# Fitting a nanobody to a charged and aromatic helix face

A helix that displays charged and aromatic side chains close together poses a mixed chemical problem. A binder has to replace the water around the polar groups and cover the rings without crowding either. The site studied here centred on such a helix, in a winged helix-turn-helix DNA-binding protein from Propionivibrio.

Target sequence: MKTPDPVTSQAMQRILRVLEKKPNMSVSDISAEAFVGMTTLACGGYIKALKARGCLFISGWRQVNGRFSTPLYSLGNQEDVKRPRVDDSNRDAPGMVRIVETLGHFGPLTYREIAQYSGLSINTVKNSGYLAALIAQGLIHIGDWRRSHGGPMMPVYHPGAGVAAEKPPAVLARDKLRQYRERVRIAARGHGLKALVADLR

Starting nanobody: QVQLVESGGGLVQPGGSLRLSCAASGSTDSISSMGWYRQAPGEQRESVASMFSDGGAAYADSVKGRFTISRDNAKNTVALQMNSLKPEDTAVYYCHALSIGYRRVNHYWGQGTQVTVSS

Here is the predicted structure of the unmutated complex.
């Protein structure tokens, strides 16, 4: 039997107080902070009752094991956010998950360093399409560029979303090198150091 | 929404061993992988070891062969067995966890536990 006033239940009051402090909480988050059991929240109907009363709504979704299976709740009576569609390619291949975790634990890396720490072959990291797919998903980005020994510039991948760093010219003709140096000089004077920092590495 | 608590640090002689443990609480179903970092005074924090979600492990070159990471997913704990300790291993050791969400990679950190290797 539901109470007619949600503020009269001590458990419901604790849930509402937690959500006043922090939006976007899963049932697990709420259970931990409101000291209400998971079974009571989900199976006991407390979340359902509060939603029915217009006190909370699904404000987002958390991805777990490649799926958006965990709704996040916030105070309000807004329309629930629909679960994002995950096509079959968004069920991350084990190699793609390994790359994201490698970058998350060991910081910004070139593809060779990703292979070193992840244990994936260089061919898998470089040529599988995994890096491009992860960039498209916003899980990694190219944050700068590093010149290899005597070779071309190599991208340095960072975890998470971000603005991709522009690739510096690989090998410059005399005139193109002069133009490149002038752009770097102008950027250093006035508009930020991101391209300059990437070049100087 | 994830809290990490380290334990097991302390003082040990060179050549000795310590076992660090990290317990995760809160929204633990969101954790993808866990690992350890360390920071010595005046130095940058550096990655030591990680346990990937598929059970694989990676190590920094400086600890490979001496340290072993393990994870108990049922208890949401990760441990770092540190053998053949050297004075250079003296640092604050931090538990680290990753959560991979929609277009986000979230990082969680423990408070740290001191490891001192000294005669």
């Amino acid at each position: 039997m539901k109470t007619p006033d949600p503020v009269t239940s001590q458990a419901m009051q604790r849930i509402l107080r937690v959500l006043e402090k922090k939006p976007n909480m899963s049932v697990s988050d709420i259970s931990a902070e409101a000291f209400v059991g998971m079974t009571t929240l989900a199976c006991g109907g407390y979340i359902k009752a509060l939603k029915a009363r217009g006190c909370l709504f699904i404000s987002g979704w958390r991805q777990v094991n490649g799926r958006f299976s965990t709704p996040l709740y916030s105070l309000g009576n807004q329309e629930d956010v629909k679960r994002p569609r995950v096509d079959d390619s968004n069920r991350d291949a084990p190699g793609m998950v390994r790359i994201v975790e490698t970058l998350g634990h060991f910081g910004p890396l070139t593809y060779r360093e990703i292979a070193q720490y992840s244990g994936l072959s260089i061919n898998t990291v470089k040529n599988s399409g995994y890096l491009a797919a992860l960039i498209a998903q916003g899980l990694i980005h190219i944050g700068d560029w590093r010149r290899s020994h005597g070779g071309p510039m190599m991208p340095v991948y960072h975890p998470g979303a971000g603005v991709a760093a522009e690739k510096p010219p690989a090998v410059l003709a005399r005139d193109k090198l002069r133009q490149y140096r002038e752009r770097v000089r102008i950027a250093a004077r006035g508009h930020g150091l991101k391209a300059l920092v990437a070049d100087l590495r | 929404q994830v809290q990490l608590v380290e334990s097991g640090g302390g003082l040990v002689q060179p050549g000795g061993s310590l076992r660090l443990s990290c317990a995760a609480s809160g929204s633990t179903d969101s954790i993808s992988s866990m690992g350890w970092y360390r920071q010595a005074p005046g130095e940058q924090r550096e990655s030591v070891a990680s346990m990937f979600s598929d059970g694989g492990a990676a190590y920094a070159d400086s600890v490979k062969g001496r340290f072993t990471i393990s994870r108990d997913n049922a208890k949401n704990t990760v441990a770092l067995q540190m053998n053949s300790l050297k004075p250079e291993d003296t640092a604050v050791y931090y538990c680290h966890a990753l959560s991979i969400g929609y277009r986000r990679v979230n990082h969680y950190w423990g408070q740290g536990t001191q490891v001192t290797v000294s005669s």

None of these nanobodies was made or assayed, and all structures and outcomes are computed predictions. Residues are numbered sequentially along each chain, not by an antibody scheme.

In the starting model, the nanobody's three CDR loops and part of its framework met target R98, E101, H105 and F106. Each variant was built on the best design so far, called the current lead, and compared with it.

## 1. I100N

Binder I100, in CDR3, rested against the hydrophobic target residues V100 and L139. Its swap to asparagine was disfavored by the calculation. The nanobody shifted, the asparagine only grazed target N65, and binder R103 lost its contacts with target A136 and Q137. A polar amide was probably a poor substitute for a hydrocarbon side chain on this patch.

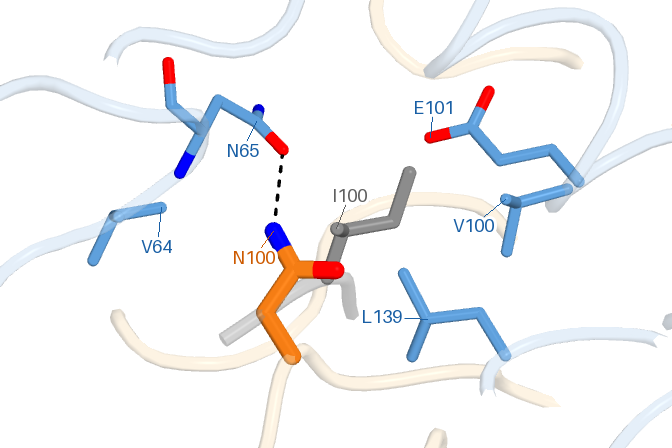
I100N near target N65, V100 and L139, with the old side chain gray, the new one orange and target residues blue. Dashes in these pictures mark polar contacts in a single prediction; the text counts only contacts that most of the models share.

## 2. D54P

In CDR2, binder D54 formed a salt bridge with target R98. Predicted binding was greatly reduced with proline, and the complex could not be modelled reliably. Proline removes the negative charge and restricts the backbone, so either lost charge pairing or a distorted loop could have been responsible.

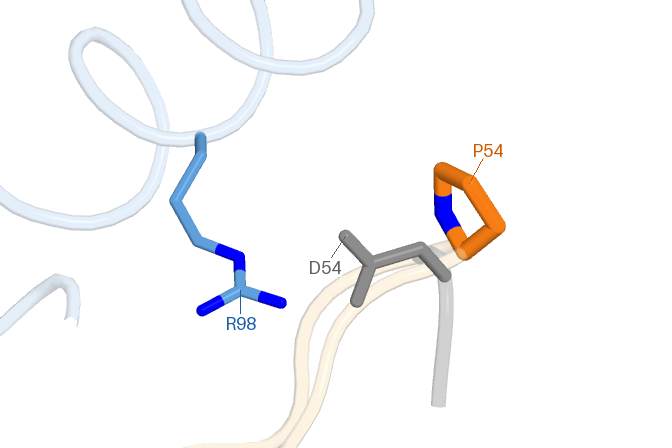
D54P beside target R98, with the variant laid onto the earlier design's pose.

## 3. G35A

Binder G35, at the end of CDR1, made only glancing contact with target H105. The calculation strongly disfavored alanine here. The new methyl group lay against H105, but binder H96 lost its packing on that histidine and binder S47 lost its hydrogen bond to the histidine's backbone. Glycine seemed to leave room that the target ring needed to settle among its other partners.

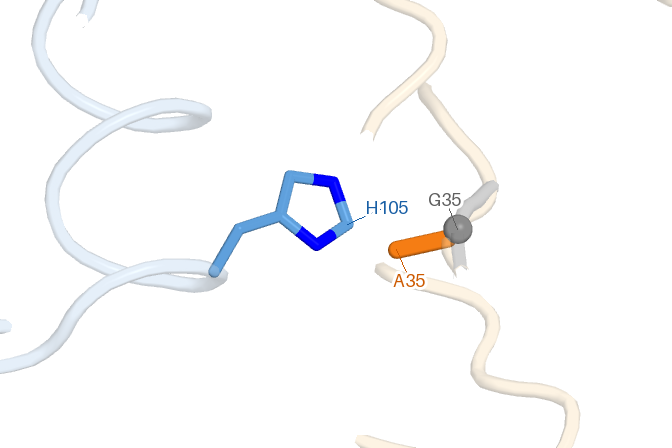
G35A and target H105, with the old binder laid onto the new pose.

## 4. S50N

Binder S50, in CDR2, sat against target H105 and F106. With asparagine, predicted binding was essentially unchanged, and the swap was not kept. The new residue touched the same pair in a shifted pose. The backbones of binder W36 and A49 gained hydrogen bonds to H105 while binder S33 and H96 lost theirs, which suggested a roughly even trade.

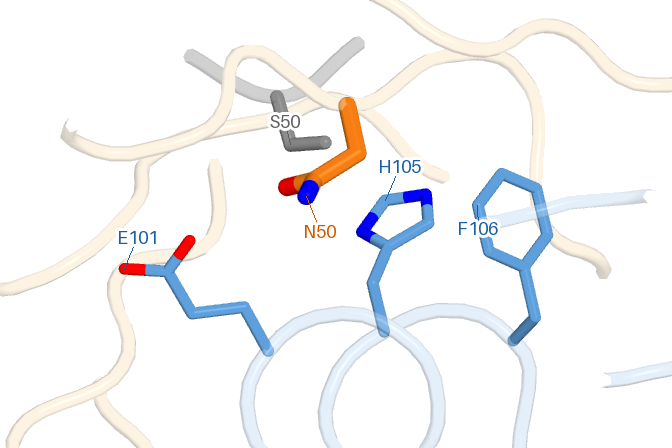
S50N with target E101, H105 and F106.

## 5. S33H

Binder S33, in CDR1, lay against target E101 and H105 and hydrogen-bonded to the latter. Histidine reduced predicted binding sharply and left no dependable pose. An imidazole ring may have been too large for a space that suited serine's small hydroxyl group.

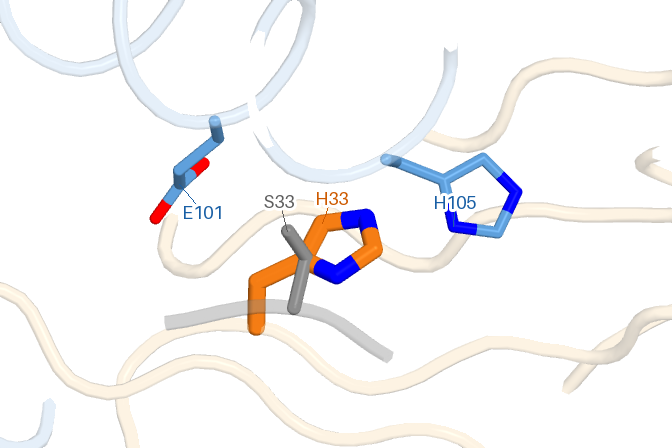
S33H with target E101 and H105.

## 6. S50D + D54Y + G56V + G101D

Binder S50 touched target H105 and F106, and binder D54 paired with target R98. Binder G56 and G101 skimmed target R98 and L139, respectively. Together the swaps were heavily disfavored by the calculation, and no trustworthy complex emerged. Losing the salt bridge or placing carboxylates near nonpolar groups could have contributed, but the effects could not be separated.

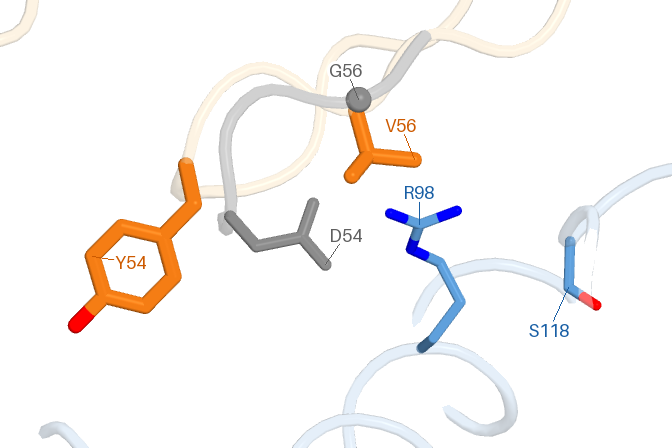
D54Y and G56V near target R98 and S118, with the variant laid onto the earlier design's pose.

## 7. G26E + S30P + A58G + Y102F

Of these binder positions, only A58 in CDR2 had a steady partner, target F106. Predicted binding was reduced, so the starting design remained the current lead. In the shifted pose, binder G58 merely brushed target F106 and Y117, and binder F102 just reached target S89. Removing a methyl group from beside an aromatic ring was a plausible cost, although the other swaps may also have mattered.

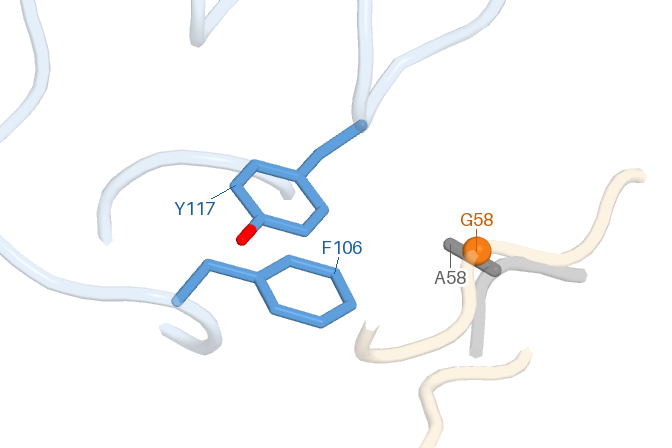
A58G with target F106 and Y117.

## 8. R103P

Binder R103, in CDR3, hydrogen-bonded to the backbone of target A136 and leaned on target Q137. Proline was favored by the calculation, and this variant became the current lead.

The pose moved, and backbone-to-backbone hydrogen bonds joined binder P103 to target A161, binder I100 to target Q63, and binder D29 to target N65. Binder D29 also met target V64, while binder S32 lost its hydrogen bond to target E101. Proline has no backbone NH but can accept a hydrogen bond through its carbonyl. Its ring may have held CDR3 in a shape suited to pairing with the target's loops.

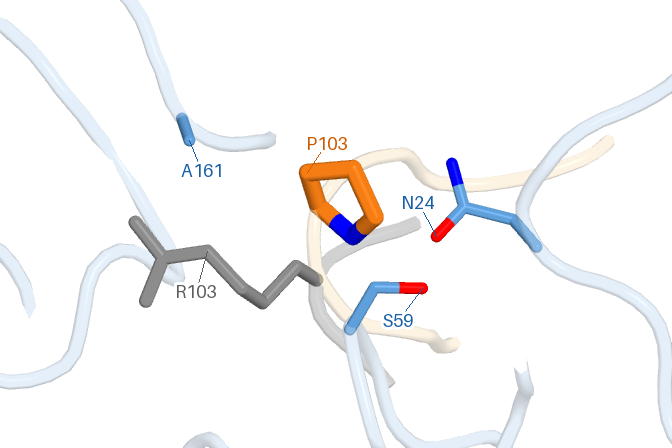
R103P near target N24, S59 and A161, with the old binder laid onto the new pose.

## 9. D29I + S33K + G35I + F52Y

In the current lead, binder D29 engaged target V64 and N65, binder S33 touched target E101, and binder G35 lay at the edge of target H105. Binder F52 covered target R98, E101 and T102. Predicted binding was greatly reduced by the combination, with no reliable placement of the nanobody. Crowding at binder positions 33 and 35 would fit the S33H and G35A results, though this variant isolated no cause.

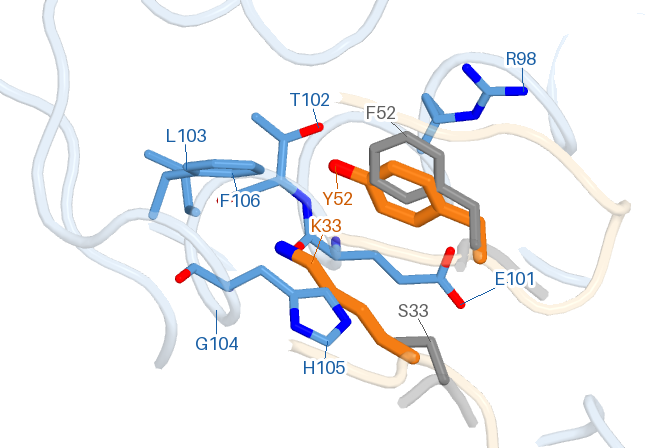
F52Y and S33K near target R98, E101, T102 and H105, with the variant laid onto the earlier design's pose.

## 10. G56F

Binder G56, in CDR2, had only marginal contact with target R98. Phenylalanine improved predicted binding and joined R103P in the current lead. Its ring lay across target R98, S118 and G119. Nearby, binder S50 gained a hydrogen bond to target H105 and contact with target F106, and binder F52 also reached H105. The ring probably helped by covering open surface, and aromatic faces generally suit arginine's flat, positively charged end.

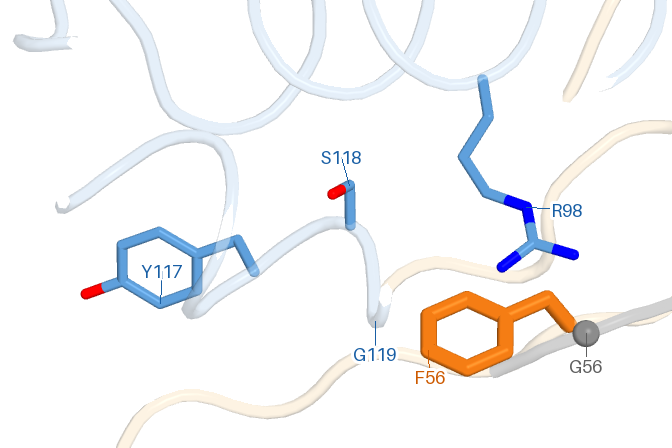
G56F with target R98, Y117, S118 and G119.

## 11. S32T + G35N + L98Y + I100Y

Binder S32 now hydrogen-bonded to target Q63, and binder G35 still grazed target H105. In CDR3, L98 touched target E101, G104 and H105, while I100 paired with the backbone of target Q63 and nestled among target Q63, F68, V100 and E101. The calculation strongly disfavored this set and gave no credible pose. Every swap added bulk, so overfilling the interface was a reasonable inference, without singling out any one position.

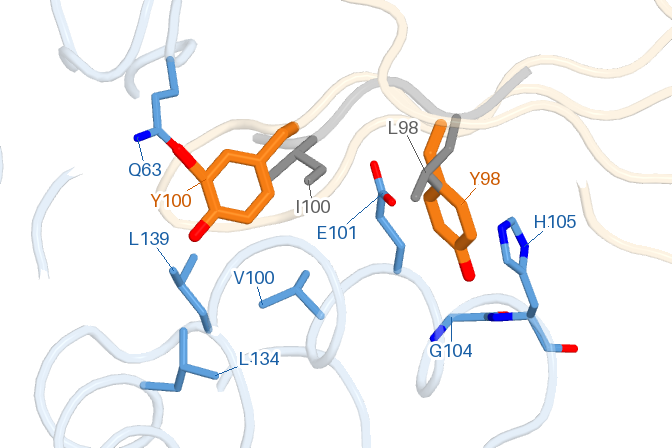
I100Y and L98Y near target Q63, V100, E101, G104 and H105.

## 12. D29S

Binder D29, in CDR1, rested on target V64 and shared a backbone hydrogen bond with target N65. Predicted binding was reduced with serine, and the current lead stood. The backbone bond survived but the V64 contact did not, perhaps because the shorter side chain could not reach.

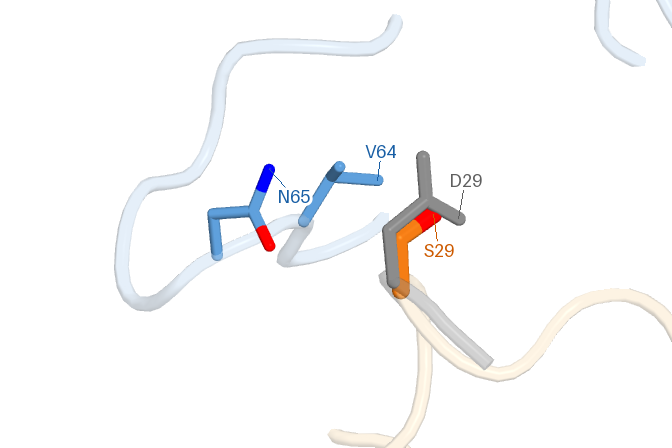
Binder D29S with target V64 and N65.

## 13. F52T

Binder F52, in CDR2, spanned target R98, E101, T102, H105 and F106. Threonine left predicted binding about unchanged, and the current lead was retained.

The smaller residue touched only R98, and binder S33 and S50 lost their hydrogen bonds to target H105. Elsewhere, binder S32 bonded to target E101, and binder Q1 gained packing and a hydrogen bond with the target's own D29. These gains may have offset the losses, so a broadly contacting ring proved replaceable in the model.

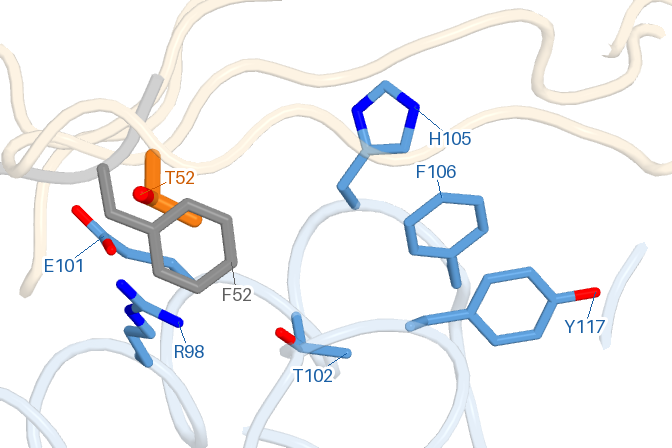
F52T with target R98, E101, T102, H105 and F106.

## 14. D29N

Binder D29, still in contact with target V64 and the backbone of target N65, was swapped for a neutral residue of similar size. This variant was disfavored by the calculation. Asparagine kept the V64 contact but lost the backbone bond, the reverse of serine. Aspartate apparently supported both together, although the contacts did not explain why an amide would disturb a backbone bond.

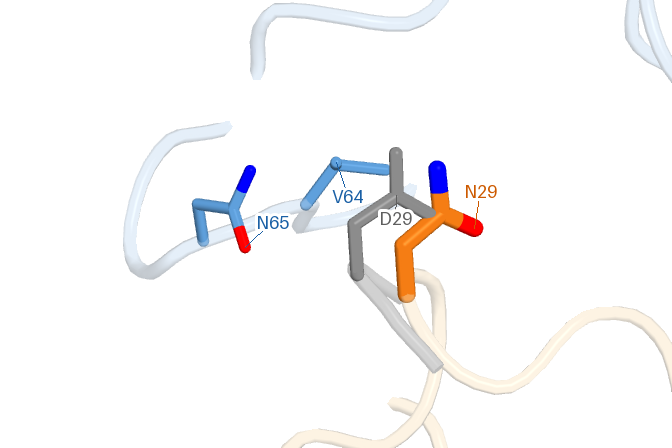
Binder D29N with target V64 and N65.

## 15. D29S + F52T + N106E + Y108W

Binder D29 contacted target V64 and N65, and binder F52 lay along the helix from target R98 to F106. Binder N106 and Y108, in CDR3, had no persistent partners. Predicted binding was improved, and the variant became the current lead.

Binder E106 formed a salt bridge with target R62, which binder W108 touched lightly. Binder S29 only skimmed V64 and N65, binder T52 retained R98, and the surrounding gains and losses matched those of F52T alone. Since D29S alone had been disfavored and F52T neutral, the CDR3 swaps were the likelier source of the gain. The salt bridge offered an explanation, but N106E was never tried by itself.

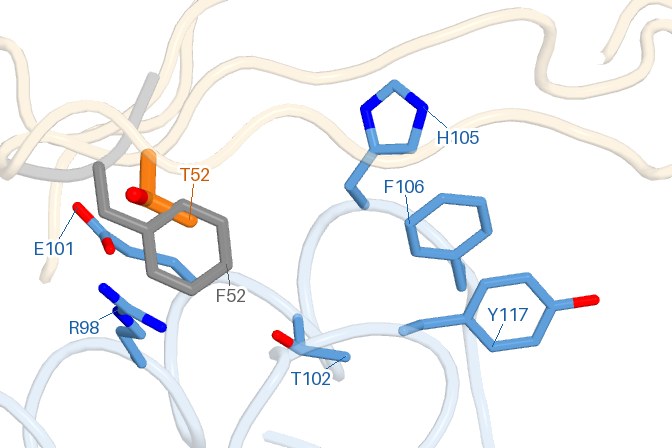
F52T within the combined variant, near target R98, E101, H105 and F106.

## The final design

Variant 15 was the best overall, carrying D29S + F52T + G56F + R103P + N106E + Y108W. Its predicted binding was greatly improved over the start, and its interface was modelled with confidence.

Final sequence: QVQLVESGGGLVQPGGSLRLSCAASGSTSSISSMGWYRQAPGEQRESVASMTSDGFAAYADSVKGRFTISRDNAKNTVALQMNSLKPEDTAVYYCHALSIGYPRVEHWWGQGTQVTVSS

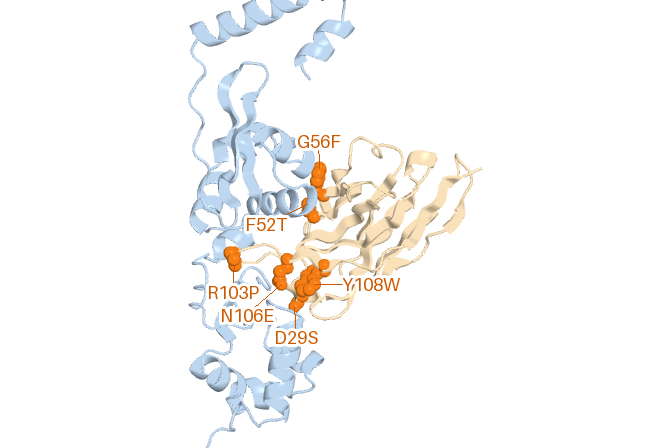
The whole final complex, with the target pale blue, the binder pale orange and side chains that differ from the start as orange spheres.

## What this target wants from a binder

Around target E101 and H105, the predictions favored small binder residues, especially S33 and G35. Every variant that enlarged either was strongly disfavored. In the final model, binder S32, S33 and S53 hydrogen-bonded to target E101, framework Y37 held target H105, and binder S47 and A58 met target F106. Binder position 50 tolerated asparagine, and position 52 tolerated threonine.

At target R98, the predictions favored an acidic partner at binder position 54 and an aromatic ring at 56. In CDR3 they favored a hydrophobic residue at 100, beside the retained L98, and proline at 103, which came with backbone pairing to the target's loops. An acid at binder position 106, facing target R62, was supported only as part of a combination.

The calculations argued against crowding target H105, putting proline in place of binder D54, giving binder position 100 a polar amide, or swapping binder D29 alone for serine or asparagine. Added bulk was most clearly favored at binder position 56, where there appeared to be open surface to cover.